The target is a macro domain-containing protein, and the sequence used here may be a single domain of it. The site lies on a patch of helices and the loops beside them, including the C-terminal tail. The binder is a nanobody of 117 residues, and both chains are numbered sequentially, not by an antibody convention. All structures and changes in binding described here are computed, and none has been tested by experiment.

Target sequence: MIFVFGSNLAGRHGKGAALHARQTYGAKYGVGVGPTGRAYAIPTKDEQIRTLPLECIAPYVTDFLAYARDNPHLEFAVTRIGCGLAGYMDVQIAPMFKAAPENCHLPDGWRSTHR

Starting nanobody: EVQLVESGGGLVQPGGSLTLSCAASGFTGTFYVMAWYRQAPGKKRELVAYIDSDGDPDYMKSVKGRFTISRDNAKNSVYLQMNSLRAEDTAVYYCAAVTRTSRRVYWGQGTLVTVSS

In silico complex, binder last:
């Protein structure tokens, strides 16, 4: 199970899901984008820990979904990226995941209504 | 100033139908997502349905198949068609809207739906 978490572009995994990814899933300090250990980092904050605009986050989600499609043998546990310290509501982020493949286990309420 | 105004609430018998409407004023663009939330007495506000700017909807499990969300981008309006209403659907229904460019959520003041014999 790959832990998918919201990061900052500097990879300073110091709080929240990013700290959990570093402590439990082997996410490496300094790696703010893409696969790292048993985790995958989706940036929701910049190098100065300021919240990224949704337009900046969306391409990183697209890259994650492509990675998940290219690795159908892996299973991904997707957290509510952007909805904690970055401050977005679920309805602002969840639509980015509407095309997620079945090996992506989305937060409650993000997928269950697309069926 | 951006304002969202809901309408269409009221008293309806179980099995009945209502259409909720929400119109936004003071905003000239297209909202990224428009949504309906509801809050029953003593409960937390919960998401009911949302619809993105492409018109792709999503629903909570408890309302799927009974409720239909739609939007009119030209009018910055969102609608909720509620069919096969049940007593547990009784709540104040809130319209919400968000943009791509900010964390701000615009909320309406709510419209009461009561499903009762």
């Amino acid at each position: 199970m790959i832990f998918v978490f919201g990061s900052n572009l500097a990879g300073r995994h110091g709080k929240g899901a990013a700290l959990h990814a570093r402590q439990t899933y082997g996410a490496k300090y300094g790696v703010g984008v893409g696969p790292t250990g048993r985790a995958y980092a989706i940036p929701t904050k910049d190098e100065q820990i300021r919240t990224l605009p949704l337009e900046c986050i969306a391409p990183y989600v697209t890259d994650f979904l492509a990675y998940a499609r290219d690795n159908p043998h892996l299973e991904f546990a997707v957290t509510r990226i952007g909805c904690g310290l970055a401050g977005y509501m679920d309805v602002q982020i969840a639509p980015m995941f509407k095309a997620a493949p079945e090996n992506c286990h989305l937060p409650d309420g993000w997928r269950s209504t697309h069926r | 100033e951006v304002q969202l105004v809901e309408s269409g609430g009221g008293l309806v018998q179980p099995g009945g139908s209502l259409t909720l409407s929400c119109a936004a004023s003071g905003f000239t663009g297209t909202f990224y997502v428009m949504a309906w939330y509801r809050q029953a007495p003593g409960k937390k506000r919960e998401l009911v349905a949302y619809i993105d700017s492409d018109g792709d909807p999503d629903y909570m499990k408890s309302v799927k198949g009974r409720f239909t969300i739609s939007r009119d981008n030209a009018k910055n309006s969102v609608y909720l068609q509620m069919n096969s209403l049940r007593a547990e659907d009784t709540a104040v229904y809130y319209c919400a809207a968000v943009t791509r460019t900010s964390r701000r959520v615009y909320w309406g003041q709510g419209t009461l739906v009561t499903v009762s014999s």

In the starting model, binder Val33, Leu47 and Tyr50 gather around target Val91, binder Asp52 and Asp56 form salt bridges with target Lys98, and CDR1 and CDR3 both reach target Gln92. Each trial is compared with the reference, the best design up to that point, which is initially this one.

The first trial puts threonine in place of Ser53 in CDR2 and is computed to be unfavorable. Neither side chain keeps a contact with the target. Binder Tyr32 leaves target Leu54 and Gln92 while other contacts form, but nothing at position 53 explains the result.

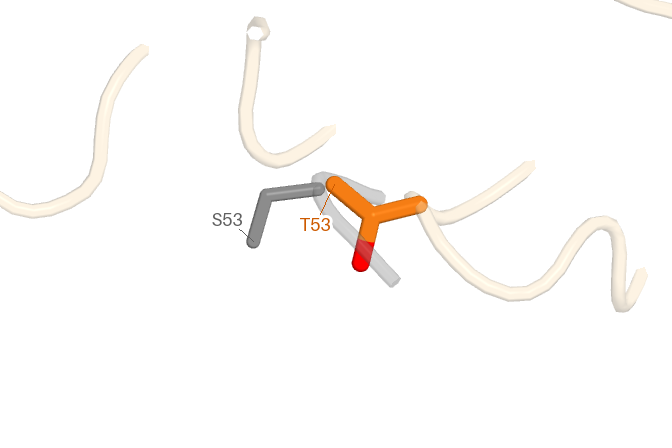
Threonine in place of Ser53, with the old side chain gray and the new one orange; target residues, blue in the close-ups, are here too distant to appear. These views use one predicted model apiece and draw its polar contacts as dashes; the text goes by what most predictions agree on, which may be fewer bonds.

With glycine in place of Asp56 in CDR2, the nanobody is predicted to bind more weakly. The aspartate pairs with target Lys98, whereas the variant cannot be placed reliably on the target. Loss of the charge and a looser loop are both plausible causes.

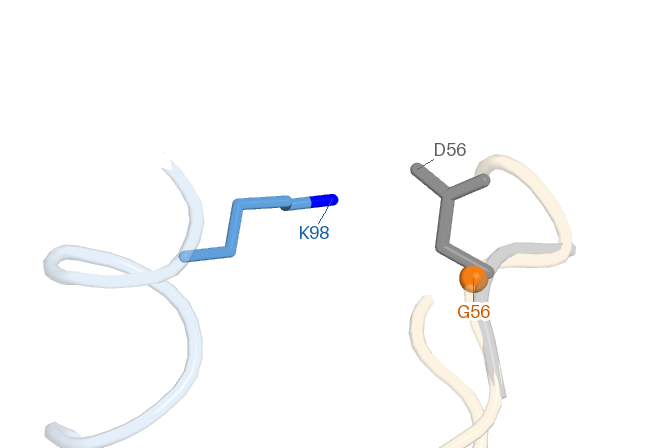
Glycine in place of Asp56, overlaid on the reference pose beside target Lys98.

Tryptophan in place of the same Asp56 is also computed to be unfavorable. The indole rests against target Lys98 but cannot form a salt bridge, which suggests that bulk is a poor substitute for a compact polar group here.

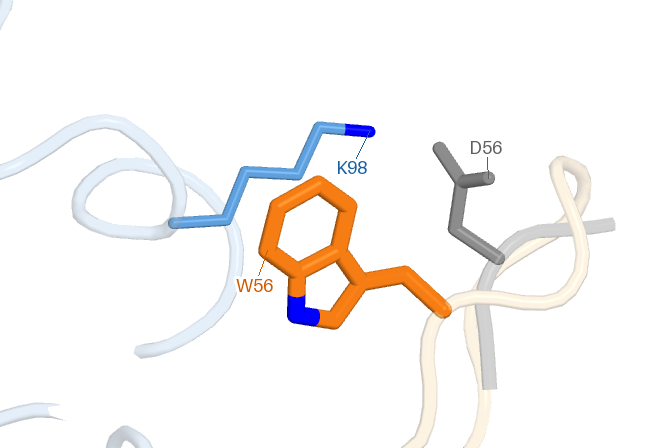
Tryptophan in place of Asp56, next to target Lys98.

Serine in place of Pro57 in CDR2 is predicted to weaken binding. Neither residue touches the target consistently, but binder Tyr32 loses its contact with target Leu54 and its hydrogen bond to the target's Gln92 backbone. The effect is presumably indirect.

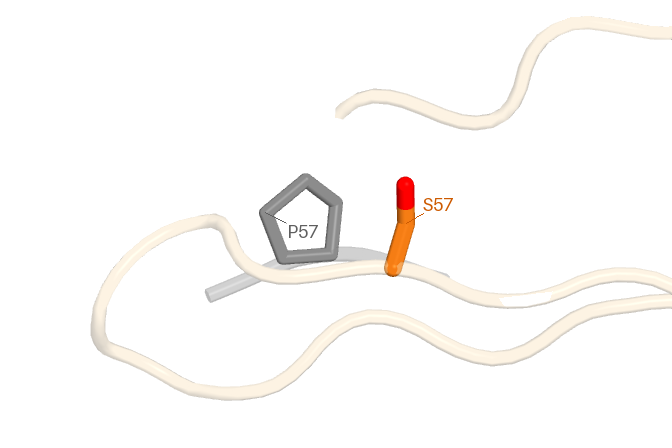
Serine in place of Pro57, with no target residue near enough to show.

Leucine in place of Asp52 in CDR2 is computed to be favorable, and the variant becomes the reference. The salt bridge to target Lys98 gives way to packing against both Pro95 and Lys98, probably because leucine suits the proline ring and the hydrocarbon part of the lysine. The nanobody also shifts: its Tyr32 releases target Leu54 and Gln92, while its framework residues Tyr37 and Leu47 engage target Val91 and Asp90, respectively.

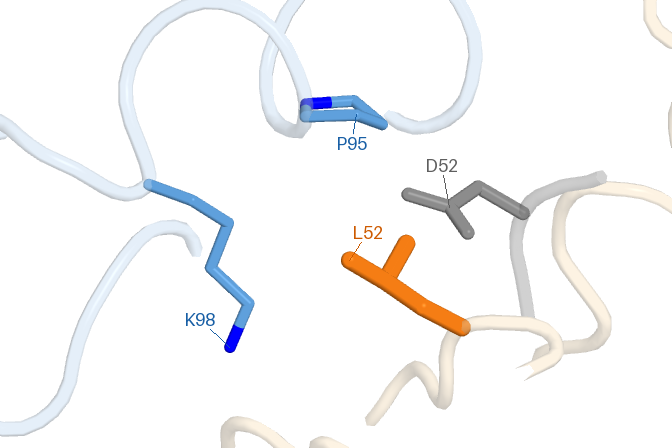
Leucine in place of Asp52, with target Pro95 and Lys98.

A trial combining phenylalanine in place of Leu52 with tyrosine in place of Arg103 in CDR3 yields a design predicted to bind far more weakly. In the reference, the leucine lies against target Pro95 and Lys98, and the arginine hydrogen-bonds to target Tyr88 and, through its backbone, Gln92. The variant has no dependable bound arrangement, and the loss cannot be assigned to either ring.

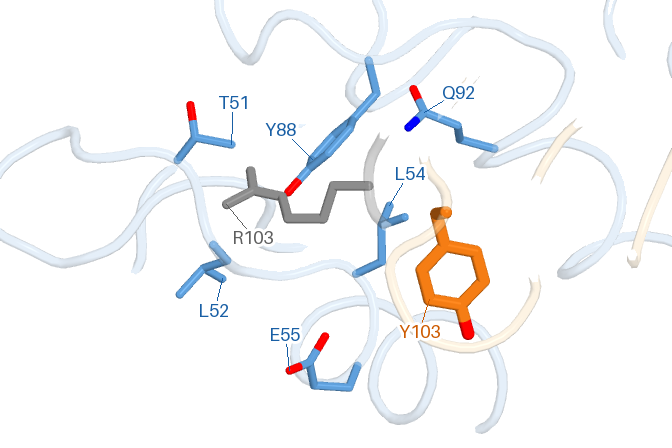
Tyrosine in place of Arg103, overlaid on the reference pose near target Leu54, Glu55, Tyr88 and Gln92.

Proline in place of Asp56, together with tryptophan in place of Tyr59, is computed to be strongly unfavorable. Of these CDR2 residues, the aspartate now forms salt bridges with target Lys98 and Arg115, while the tyrosine only grazes target Asp108, Gly109 and Ser112. The modelled complex is too uncertain to give new contacts. Lost charge, a constrained backbone and added bulk could each contribute.

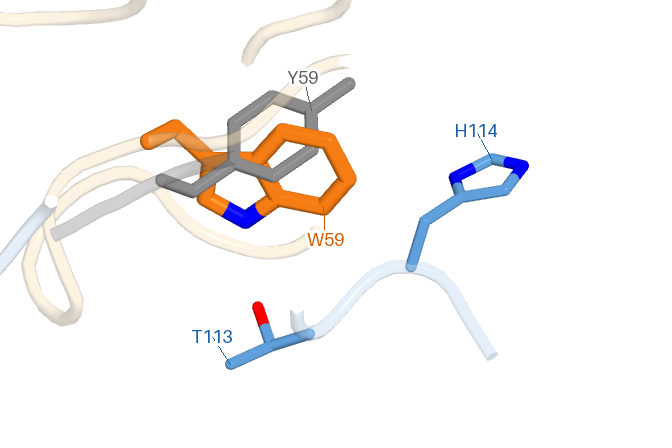
Tryptophan in place of Tyr59, with target Thr113 and His114.

With serine in place of Asp58 in CDR2, the design is predicted to bind far more tightly and becomes the reference. The aspartate pairs with target Lys98, lies against Trp110 and Arg111, and hydrogen-bonds to the Ser112 backbone. The serine hydrogen-bonds to the backbone of target Arg111 and Ser112. Nearby, binder Pro57 gains a backbone-to-backbone hydrogen bond with target Thr113, and binder Asp54 takes up a salt bridge with target Lys98. A small hydroxyl side chain seems to let CDR2 settle along the target's tail while another acid serves the lysine.

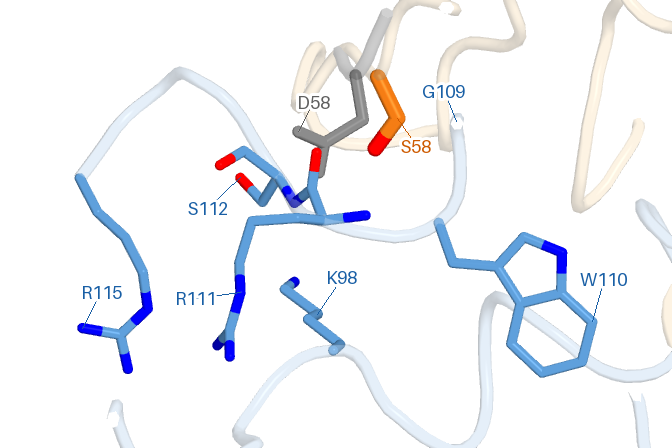
Serine in place of Asp58, among target Lys98, Trp110, Arg111 and Ser112.

Tryptophan in place of Tyr50 and alanine in place of Pro57, both in CDR2, leave predicted binding about the same and are not kept. Like the tyrosine, the tryptophan touches target Val91 and Ala94. It adds packing against target Pro95, Trp110 and Ser112, and its hydrogen bond goes to the backbone of Gly109 instead of Trp110. The alanine preserves the backbone pairing with target Thr113. Broader contact thus brings no net gain, although the two replacements might offset each other.

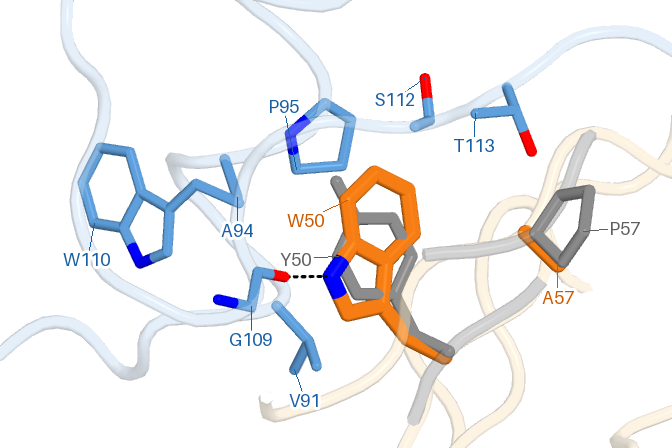
Tryptophan in place of Tyr50 and alanine in place of Pro57, with target Val91, Ala94, Pro95, Trp110 and Thr113.

Lysine in place of Arg103 is computed to be unfavorable. The backbone hydrogen bond to target Gln92 persists, but the side chain trades packing against target Leu54 for a salt bridge with Glu55. Among other changes, binder Tyr50 loses target Val91. The new ion pair, perhaps weakened by water, apparently does not repay the lost packing.

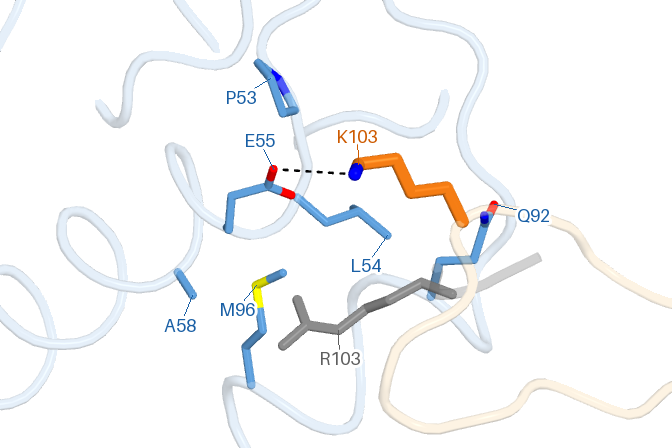
Lysine in place of Arg103, near target Leu54, Glu55, Gln92 and Met96.

The variant with alanine in place of Gly55 in CDR2 is predicted to bind more weakly. Neither residue has a lasting contact with the target, and the changes elsewhere offer no clear explanation. The loop may need a backbone shape that glycine adopts more easily.

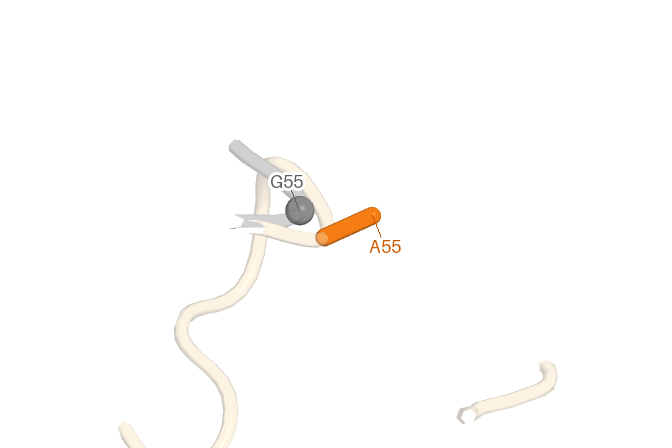
Alanine in place of Gly55, with no target residue within drawing distance.

Asparagine in place of Asp56 is computed to be roughly neutral, so the reference stands. Both residues hydrogen-bond to target Ser112. With binder Asp54 now paired to target Lys98, a compact polar group seems sufficient at position 56, charged or not.

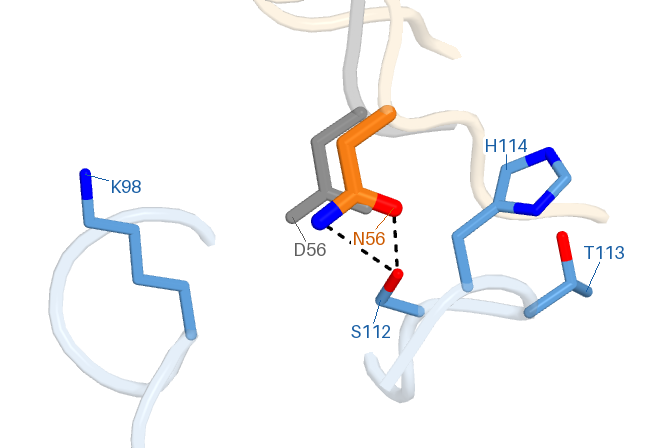
Asparagine in place of Asp56, with target Lys98, Ser112, Thr113 and His114.

Threonine in place of Ser58 is predicted to make binding weaker. Serine's hydrogen bonds to the target backbone give way to packing against target Gly109, Trp110 and Ser112, and binder Tyr50 loses its hydrogen bond to target Trp110. The extra methyl group probably disturbs a close polar fit.

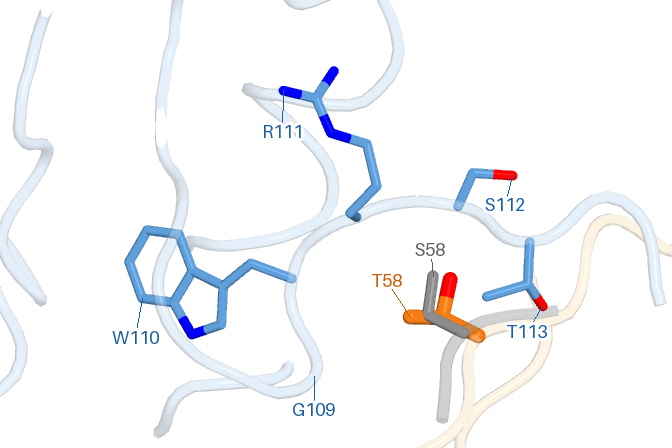
Threonine in place of Ser58, beside target Gly109 through Thr113.

Glutamine in place of Pro57, with isoleucine in place of Val105 in CDR3, is computed to be favorable, and both enter the reference. The glutamine maintains the backbone pairing with target Thr113. The longer isoleucine keeps valine's contact with target Gln92 and also reaches the nonpolar Met89. In the binder framework, Tyr37 gains hydrogen bonds to the backbone of target Asp90 and Val91, and Leu47 meets target Asp90. Neither replacement is tested alone, so the gain belongs to the pair.

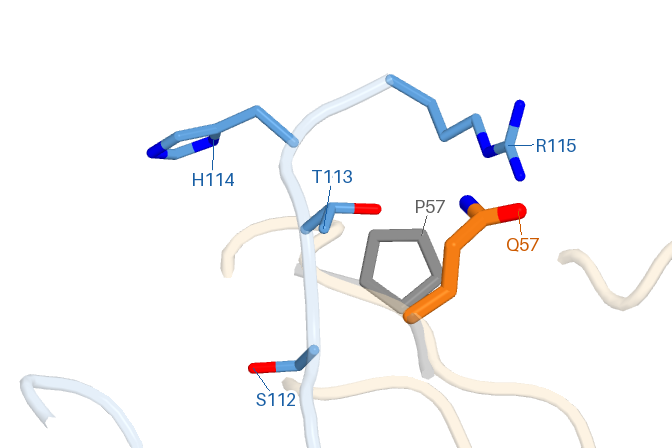
Glutamine in place of Pro57, alongside target Ser112 through Arg115.

With serine in place of Asp54 and proline in place of Arg103, the nanobody is predicted to bind more weakly. The serine only brushes target Lys98 and His114, ending the salt bridge to the lysine. The proline retains a backbone hydrogen bond to target Gln92 but lacks arginine's packing against Leu54 and Met96. Either loss could be responsible.

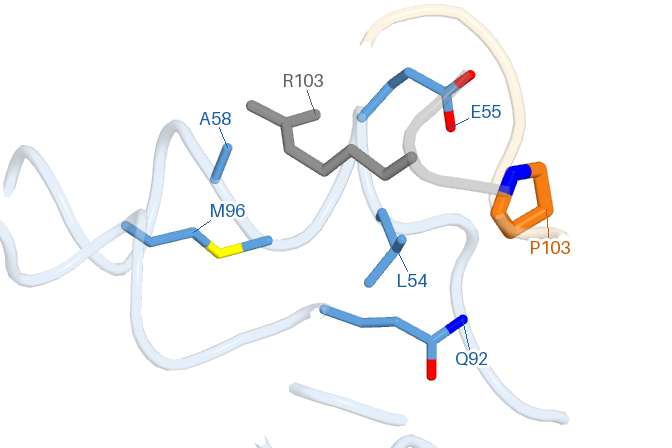
Proline in place of Arg103, near target Leu54, Gln92 and Met96.

Tyrosine in place of Arg104 in CDR3 is computed to be unfavorable. The arginine makes only glancing contact with target Gln92, and the tyrosine finds no stable partner. The cost may be indirect, since binder Tyr37 loses its hydrogen bonds to the target backbone and binder Tyr50 leaves target Val91.

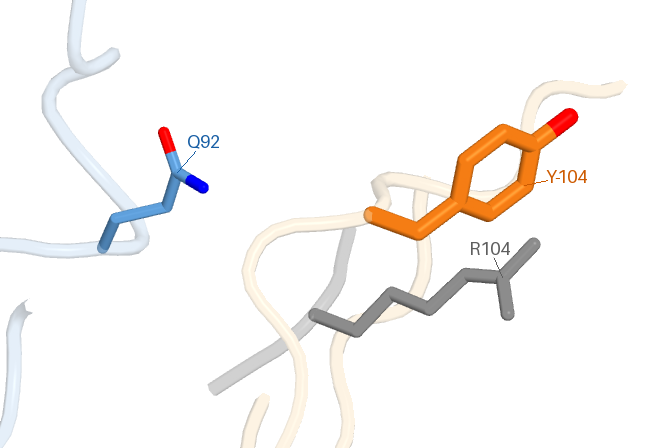
Tyrosine in place of Arg104, with target Gln92.

Isoleucine in place of Arg103 gives a design predicted to bind more weakly. It touches target Leu54 and Gln92 and keeps the backbone hydrogen bond to Gln92, but no longer reaches target Met96. Arginine's length and flat end group may cover this surface better than a short, branched side chain.

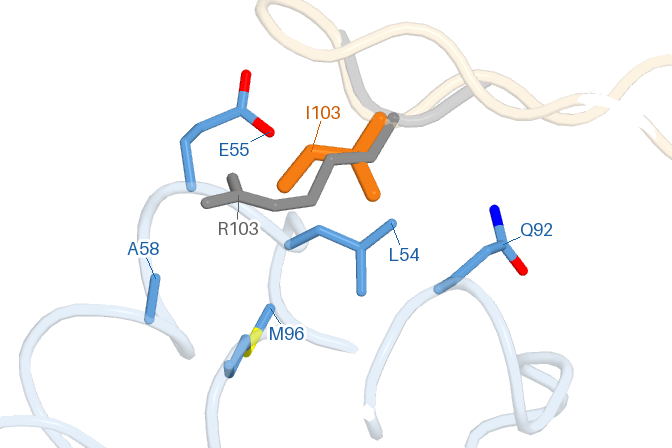
Isoleucine in place of Arg103, among target Leu54, Glu55, Ala58, Gln92 and Met96.

The best design overall carries leucine in place of Asp52, glutamine in place of Pro57, serine in place of Asp58 and isoleucine in place of Val105. It is predicted to bind far more tightly than the starting nanobody, and its interface is modelled with confidence.

Final nanobody: EVQLVESGGGLVQPGGSLTLSCAASGFTGTFYVMAWYRQAPGKKRELVAYILSDGDQSYMKSVKGRFTISRDNAKNSVYLQMNSLRAEDTAVYYCAAVTRTSRRIYWGQGTLVTVSS

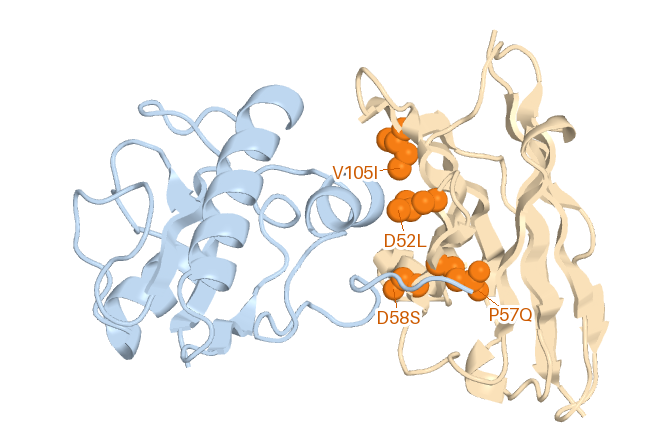
The final complex, with the target pale blue, the binder pale orange and the side chains that differ from the start as orange spheres.

The predictions favor a binder that covers the target's helical patch with nonpolar side chains and hydrogen-bonds to the backbone of its tail. Binder Tyr32, Val33, Tyr37, Tyr50 and Val98 cover target Val91, Ala94 and Pro95, and leucine is preferred to aspartate at binder position 52, next to target Pro95 and Lys98. That lysine still has acidic partners in binder Asp54 and Asp56, although asparagine is tolerated at 56 in a design that has Ser58. Along the tail, the models favor a small hydroxyl side chain at binder position 58 and backbone pairing between position 57 and target Thr113. In CDR3, they favor arginine at 103, lying across target Leu54 and Met96, and isoleucine at 105 against target Met89, the latter supported only in combination with binder Gln57.

The same predictions argue against aspartate or threonine at binder position 58, glycine or tryptophan at 56, and lysine or isoleucine at 103. They also counsel caution at binder Ser53, Gly55 and Arg104, where the replacements tried are computed to be unfavorable even though these residues make little or no contact with the target.